Tuning a minibinder against a polyketide cyclase

The target was a polyketide cyclase from Pseudomonadota, possibly a single domain of it: MQVEHSVLVNAAPERLFSLYADVSNWNRWDPDTKASSIGGPFQAGTRGSLTPTKGNTVPMLLTSVVSDRSFTVEVRIPLFRMVFEHELLPMEEATKVIHRVTFSGALAFLLGRVIGSQLNKGLPVTLAKLKASAEA

The starting design was an 84-residue minibinder: DDDDELDEEELEELKEEVEELMEEAVEEYQDGRSEEFAAALAEIYRKVEEALSKASDPEERDKTVSRFTERFAEIFQRLFIFGQ

The two are predicted to dock like this:
């Protein structure tokens, strides 16, 4: 089960990637994040934490980072796994930004529906704010 | 047999039980009781899967899951609202 949204941004992939790599300031473009941090460099294998605007701090794991191209975060709870993919695709005069979330685990049929509904409403807003930040 | 399909009263009772387990799961997570949190989630899974095993087709399964979504979403978002 998967949710995906995209936006075209009038900025270079490098500019957008710098916003991704600035983990402590994700709350400047992600309205659903209150605080976020990583315990090492912005690379695969680094662990961190994410405090949502509502709810509890969760651990997160960077599972993939490709400079100026993409990064992927994994969040796990019992019986439920979320994979947050972020892709930057260069276009002639813009960058296509794709945010995608994939749900798995025994509770995915229920929690994926609930959280997927939230993300279908929230991801377009997050992408619009990321666009505004990158183009500023 | 009598257990081939859940009636409306049985579905409402199940919904209430799952909501109580969700409230418990929220409290267990917030208090750092990770084993109890995992157990509450496993119980929710077991109860919902039992109800869904009695659904006759995909449309009935979807309707059954939908009975939990409004209240379940409200309770669960107290734990997490995910962006990105």
């Amino acid at each position: 089960m998967q949710v995906e949204h995209s936006v075209l941004v009038n900025a270079a992939p490098e500019r957008l990637f710098s916003l991704y790599a600035d983990v402590s300031n994700w709350n400047r473009w992600d309205p659903d994040t209150k605080a976020s941090s990583i315990g090492g460099p912005f690379q695969a294998g680094t662990r961190g934490s994410l405090t949502p605007t509502k709810g509890n701090t969760v651990p997160m794991l960077l599972t993939s980072v490709v400079s100026d191209r993409s990064f992927t975060v994994e969040v796990r709870i019992p019986l439920f796994r979320m994979v947050f993919e972020h892709e930057l695709l260069p276009m002639e005069e813009a960058t296509k930004v794709i945010h995608r979330v994939t749900f798995s685990g025994a509770l995915a049929f229920l929690l994926g529906r609930v959280i997927g509904s939230q993300l279908n409403k929230g991801l377009p807003v997050t992408l619009a704010k990321l666009k505004a930040s990158a183009e500023a | 047999d009598d257990d081939d399909e859940l009636d409306e009263e049985e579905l409402e009772e199940l919904k209430e039980e799952v909501e109580e387990l969700m409230e418990e799961a929220v409290e267990e997570y917030q208090d750092g009781r990770s084993e109890e949190f995992a157990a509450a989630l496993a119980e929710i899974y077991r109860k919902v899967e039992e109800a869904l095993s009695k659904a006759s087709d995909p449309e009935e399964r979807d309707k059954t899951v939908s009975r939990f979504t409004e209240r379940f979403a409200e309770i669960f978002q107290r734990l997490f609202i995910f962006g990105q």

The site had two main parts. The binder's three helices lay against a largely hydrophobic surface that included target I77, P78, L107, F109, L111 and I115, with N56 and R113 as polar partners. Its tail, residues 80 to 84, reached into a pocket lined by target W26, M82 and F84 and the polar D30, H86 and H99. Nothing was measured, and every structure and outcome here is a model's prediction.

The first substitution, A73V in helix 3, seemed to diminish predicted affinity sharply. Alanine had only grazed target V114 and Q118. Valine pressed against V114, but binder D62 and S66 lost their bonds to target R113, and binder F37 left target I77. The branched side chain may have shifted how the helices sat.

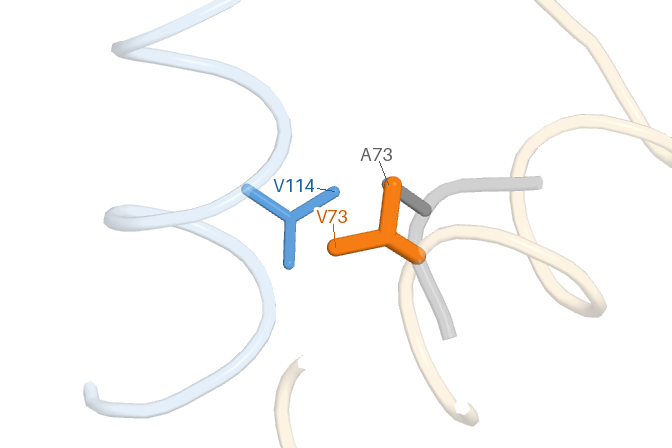
A73V beside target V114, with the old side chain in gray, the new one in orange and the target in blue. Only one of the repeated predictions is pictured each time, with dashes for its possible hydrogen bonds; the text follows the consensus of the predictions, so the two can differ.

By the model's reckoning, the variant with L79H and F82L was a far weaker binder than the current lead, still the starting design. Binder L79 had shared a backbone hydrogen bond with target N56, while F82 nestled among target V75, M82, F84 and I115. The variant could not be placed reliably, and neither substitution can be blamed alone.

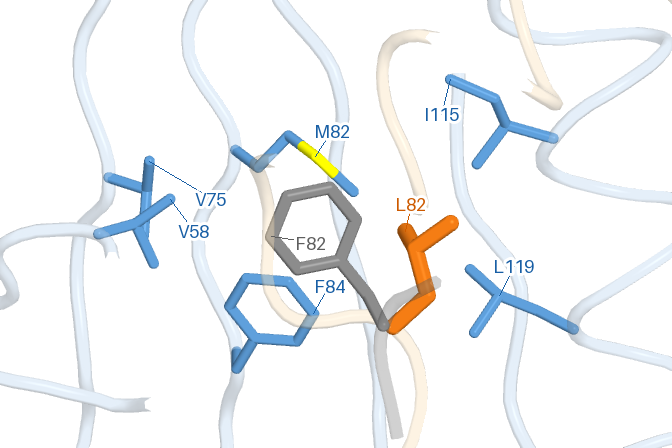
F82L with target V58, V75, M82, F84, I115 and L119.

With T69Q, G83F and Q84V together, the binder was predicted to underperform the current lead. Q69 added hydrogen bonds to target F109 and R113, and F83 settled against target Q118 and L119. However, V84 gave up glutamine's bonds to target D30 and H99, and binder D62 lost its salt bridge to target R113. Such losses may have outweighed the gains.

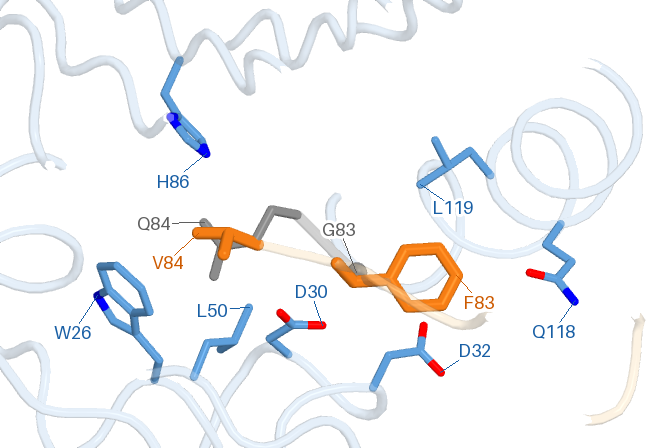
Q84V and G83F with target W26, D30, D32, L50, H86, Q118 and L119.

F76H appeared to cut modelled affinity severely. In helix 3, the phenylalanine had rested on target I77, L111 and I115. No dependable arrangement emerged for the variant, but a polar histidine plausibly suits this oily patch poorly.

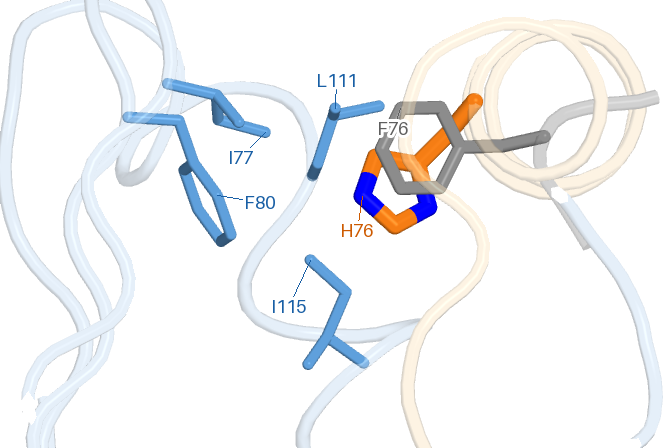
F76H with target I77, F80, L111 and I115.

The model rated the E49I variant a weaker binder than the current lead. This helix 2 glutamate had brushed target F109, and isoleucine made fuller contact with the ring. The contacts do not explain the decline.

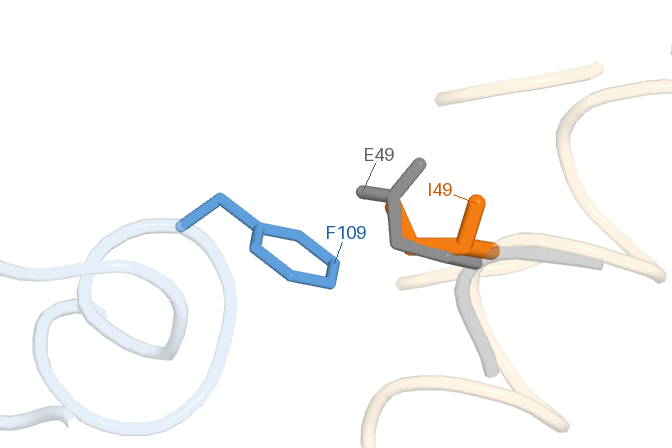
E49I beside target F109.

With M22F and F76V, the binder was predicted to outperform the current lead. In helix 1, M22 had made no lasting contact, whereas F22 reached target L110 and L111. The smaller V76 kept target L111 and I115 and exchanged I77 for V114, while binder Q77 gained contact with target Q118. The larger and smaller side chains may have fitted this hydrophobic surface better as a pair. Both were carried forward.

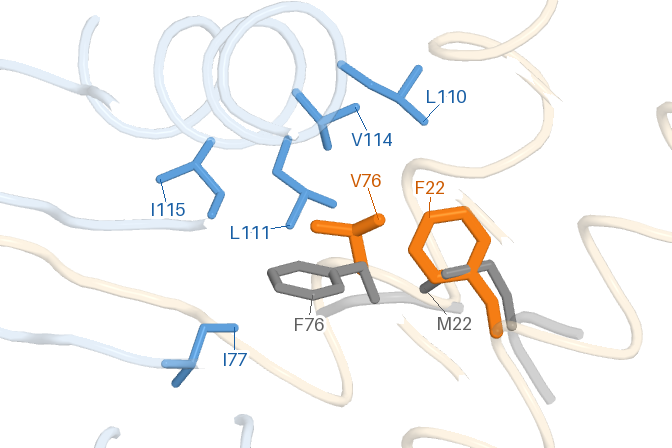
F76V and M22F with target I77, L110, L111, V114 and I115.

F68Q with F72T seemed to lower predicted affinity drastically. In the current lead, F68 only skimmed target L110 and F72 had no consistent target contact, yet the variant could not be positioned with any certainty. These helix 3 rings may have supported the binder's own core, a job that polar side chains do poorly.

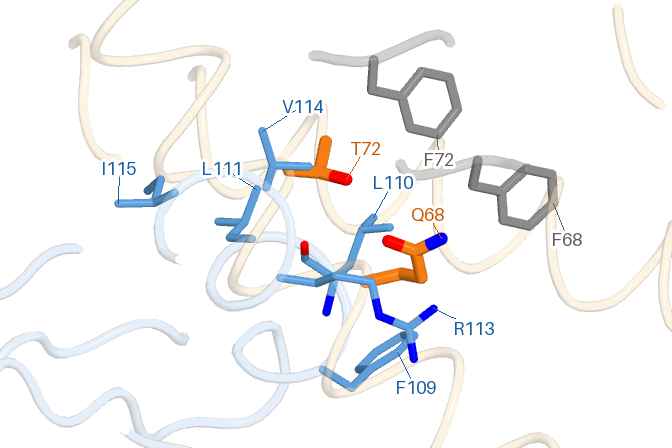
F72T and F68Q, laid onto the earlier design's pose, with target F109, L110, L111, R113, V114 and I115.

In the model's estimation, the variant combining T69A, F80L and F82V was a stronger binder than the current lead. In the tail, L80 kept target I77 and I115 and added target F80 and M82. V82 retained target M82 and F84 and gained L119, while releasing L50, V58 and I115. In helix 3, A69 stayed on target R113 but left L110 and V114. Smaller side chains may have seated more easily, though no single one can take the credit. All three were kept.

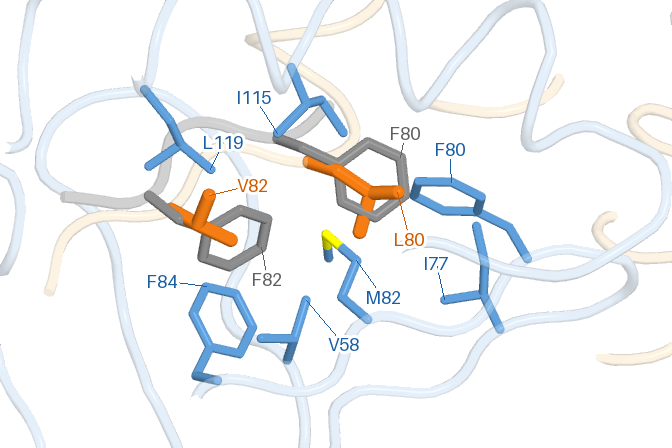
Binder F82V and F80L with target V58, I77, F80, M82, F84, I115 and L119.

Given F22L and A73G, the binder was expected to fall short of the current lead. Leucine lost the ring's hold on target L111. Glycine's backbone gained a hydrogen bond to target Q118, but the tail's contacts shifted and binder L79 lost its bond to target N56. Shorter reach at 22 or glycine's tendency to loosen helices could have been responsible.

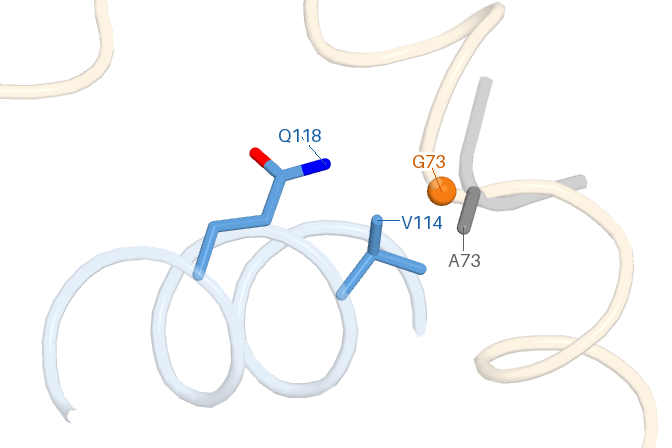
A73G with target V114 and Q118.

Q30N, in helix 1, seemed to leave predicted affinity intact. Glutamine had both leaned on target N56 and hydrogen bonded to it. The shorter asparagine kept the hydrogen bond, which was apparently enough, and the current lead stayed unchanged.

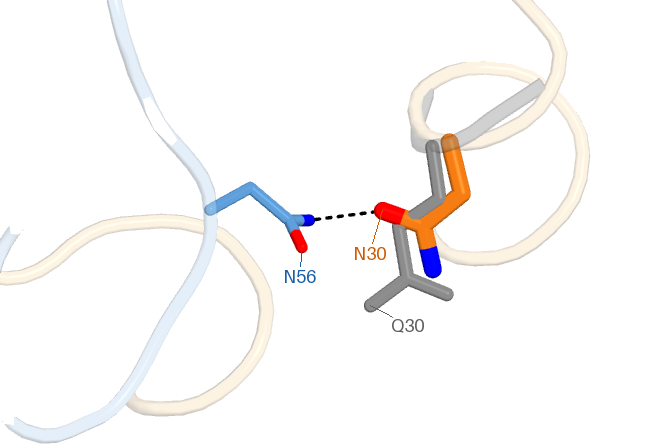
Q30N beside target N56.

By the model's reckoning, the Q84N variant was about as good a binder as the current lead. The tail's tip kept its backbone bonds to target D30 and H99, and traded packing against W26 and H86 for L123. The exchange looked roughly even and was not adopted.

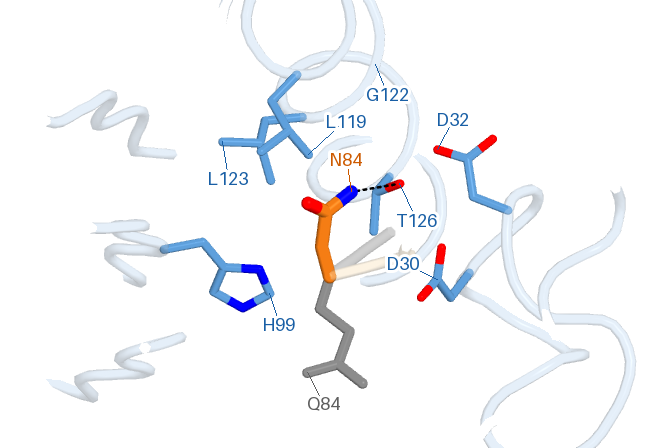
Q84N with target D30, D32, H99, L119, G122, L123 and T126.

With I44V in helix 2, the binder was predicted to underperform the current lead. Both side chains made only glancing contact with target L107, so the interface offered no explanation. The missing methyl group may have mattered within the binder.

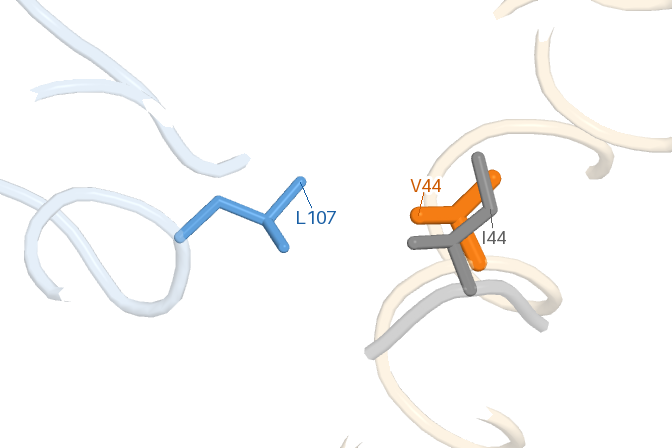
I44V beside target L107.

Together, F37Y, I44F and F68Y appeared to reduce computed affinity greatly. F37 had lain against target I77 and P78, while I44 and F68 scarcely reached the target. The model found no trustworthy placement for the variant. Extra bulk and hydroxyl groups could have disturbed either the interface or the helical bundle.

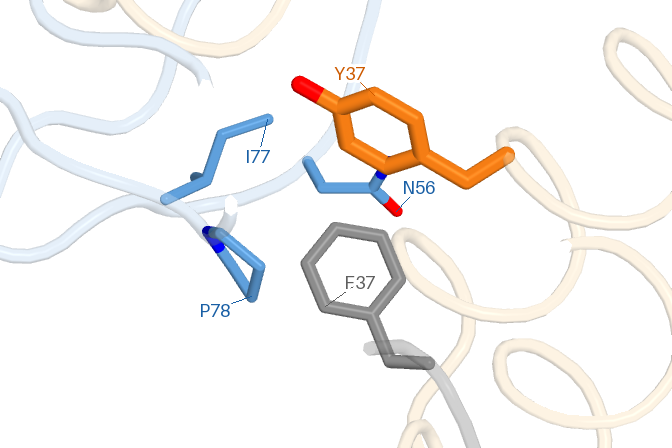
F37Y, laid onto the earlier design's pose, with target N56, I77 and P78.

The model judged the R61G variant a much weaker binder than the current lead. Arginine had only grazed target F109, and glycine made no lasting contact. Farther away, binder L79 lost its bond to target N56, and binder L80 and I81 left target M82 and K54, respectively. Glycine may have loosened helix 3, which leads into the tail.

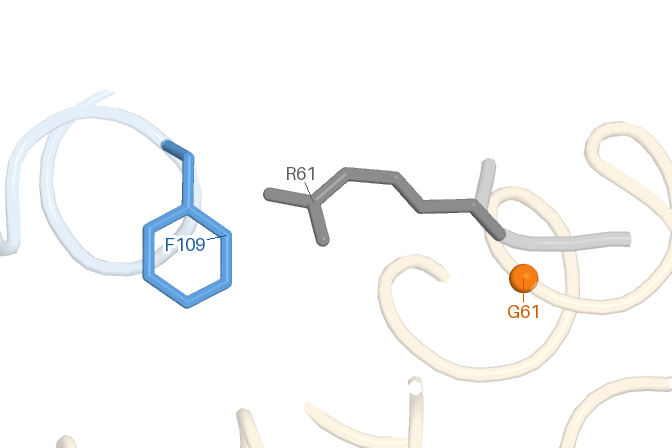
R61G beside target F109.

With Q84I, the binder was predicted to outperform the current lead. Isoleucine gave up hydrogen bonds to target H86 and H99 but kept the backbone bond to D30 and the contact with W26. It also fitted against target D30 and L50, and binder V82 gained L50 too. Hydrophobic packing seemingly repaid the lost bonds. Valine had also reached L50 earlier, but without the D30 bond and alongside other substitutions. Q84I was carried forward.

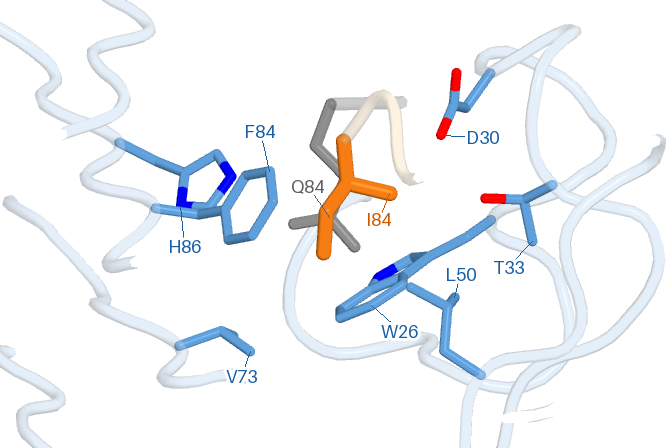
Q84I with target W26, D30, T33, L50, V73, F84 and H86.

D62E, A73R and Q77L, all in helix 3, seemed to leave predicted affinity about the same. E62 preserved the salt bridge to target R113, and L77 added target V114 and I115 to the existing Q118 contact. R73 lay on target V114 and bonded to Q118, but sat near the like charge of target K121, perhaps cancelling the gains. Its tolerance here suggests that size alone did not explain the A73V result. These substitutions were not kept.

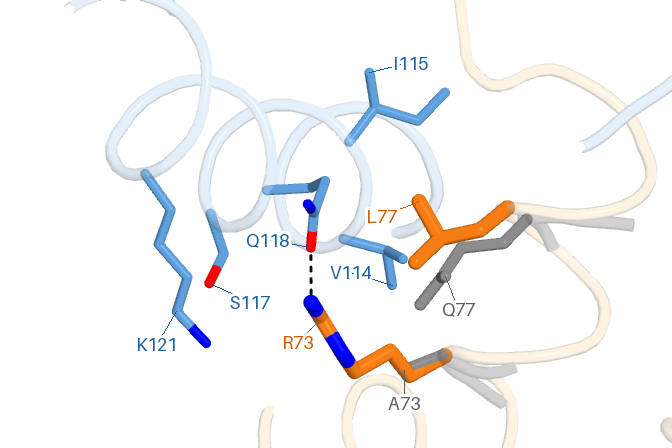
Q77L and A73R with target V114, I115, S117, Q118 and K121.

The best design overall carried M22F, T69A, F76V, F80L, F82V and Q84I. Its interface was modelled with confidence, and it was predicted to be far better than the start: DDDDELDEEELEELKEEVEELFEEAVEEYQDGRSEEFAAALAEIYRKVEEALSKASDPEERDKTVSRFAERFAEIVQRLLIVGI

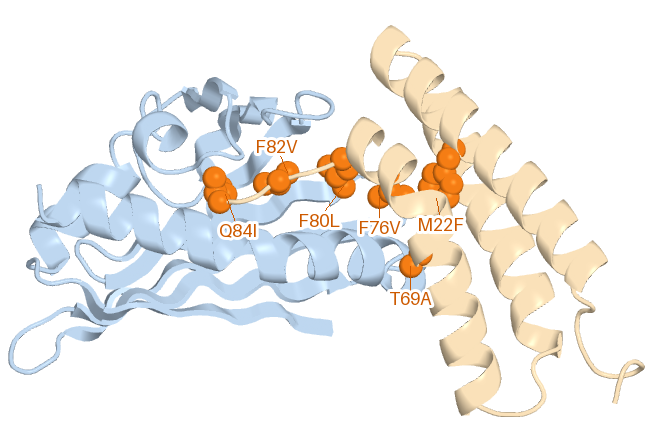
The final complex, with the target in pale blue, the binder in pale orange and side chains that differ from the start as orange spheres.

Against this target, the predictions favor well-fitted hydrophobic side chains over sheer bulk. In the binder's tail, that meant leucine at 80 against target F80, M82 and I115, valine at 82 against target L50, M82 and F84, and isoleucine at 84 against target W26 and L50, with its backbone bonded to D30. On the helices, it meant phenylalanine at 22 and valine at 76 around target L111, with alanine at 69. Of these gains, only Q84I was isolated.

The favored designs also retained binder F37, L41, Y45, V48 and L52 over the surface formed by target P78, L107 and F109. Polar anchors completed the interface, with binder D62 and S66 holding target R113, an amide at 30 meeting target N56, and binder Y29 bonding to the backbone of target T57.

The predictions disfavor histidine at binder position 76, valine at 44 or 73, isoleucine at 49, glycine in helix 3, and replacing both F68 and F72 with polar residues. They also favor caution with residues that hardly meet the target, since these may hold the binder in shape.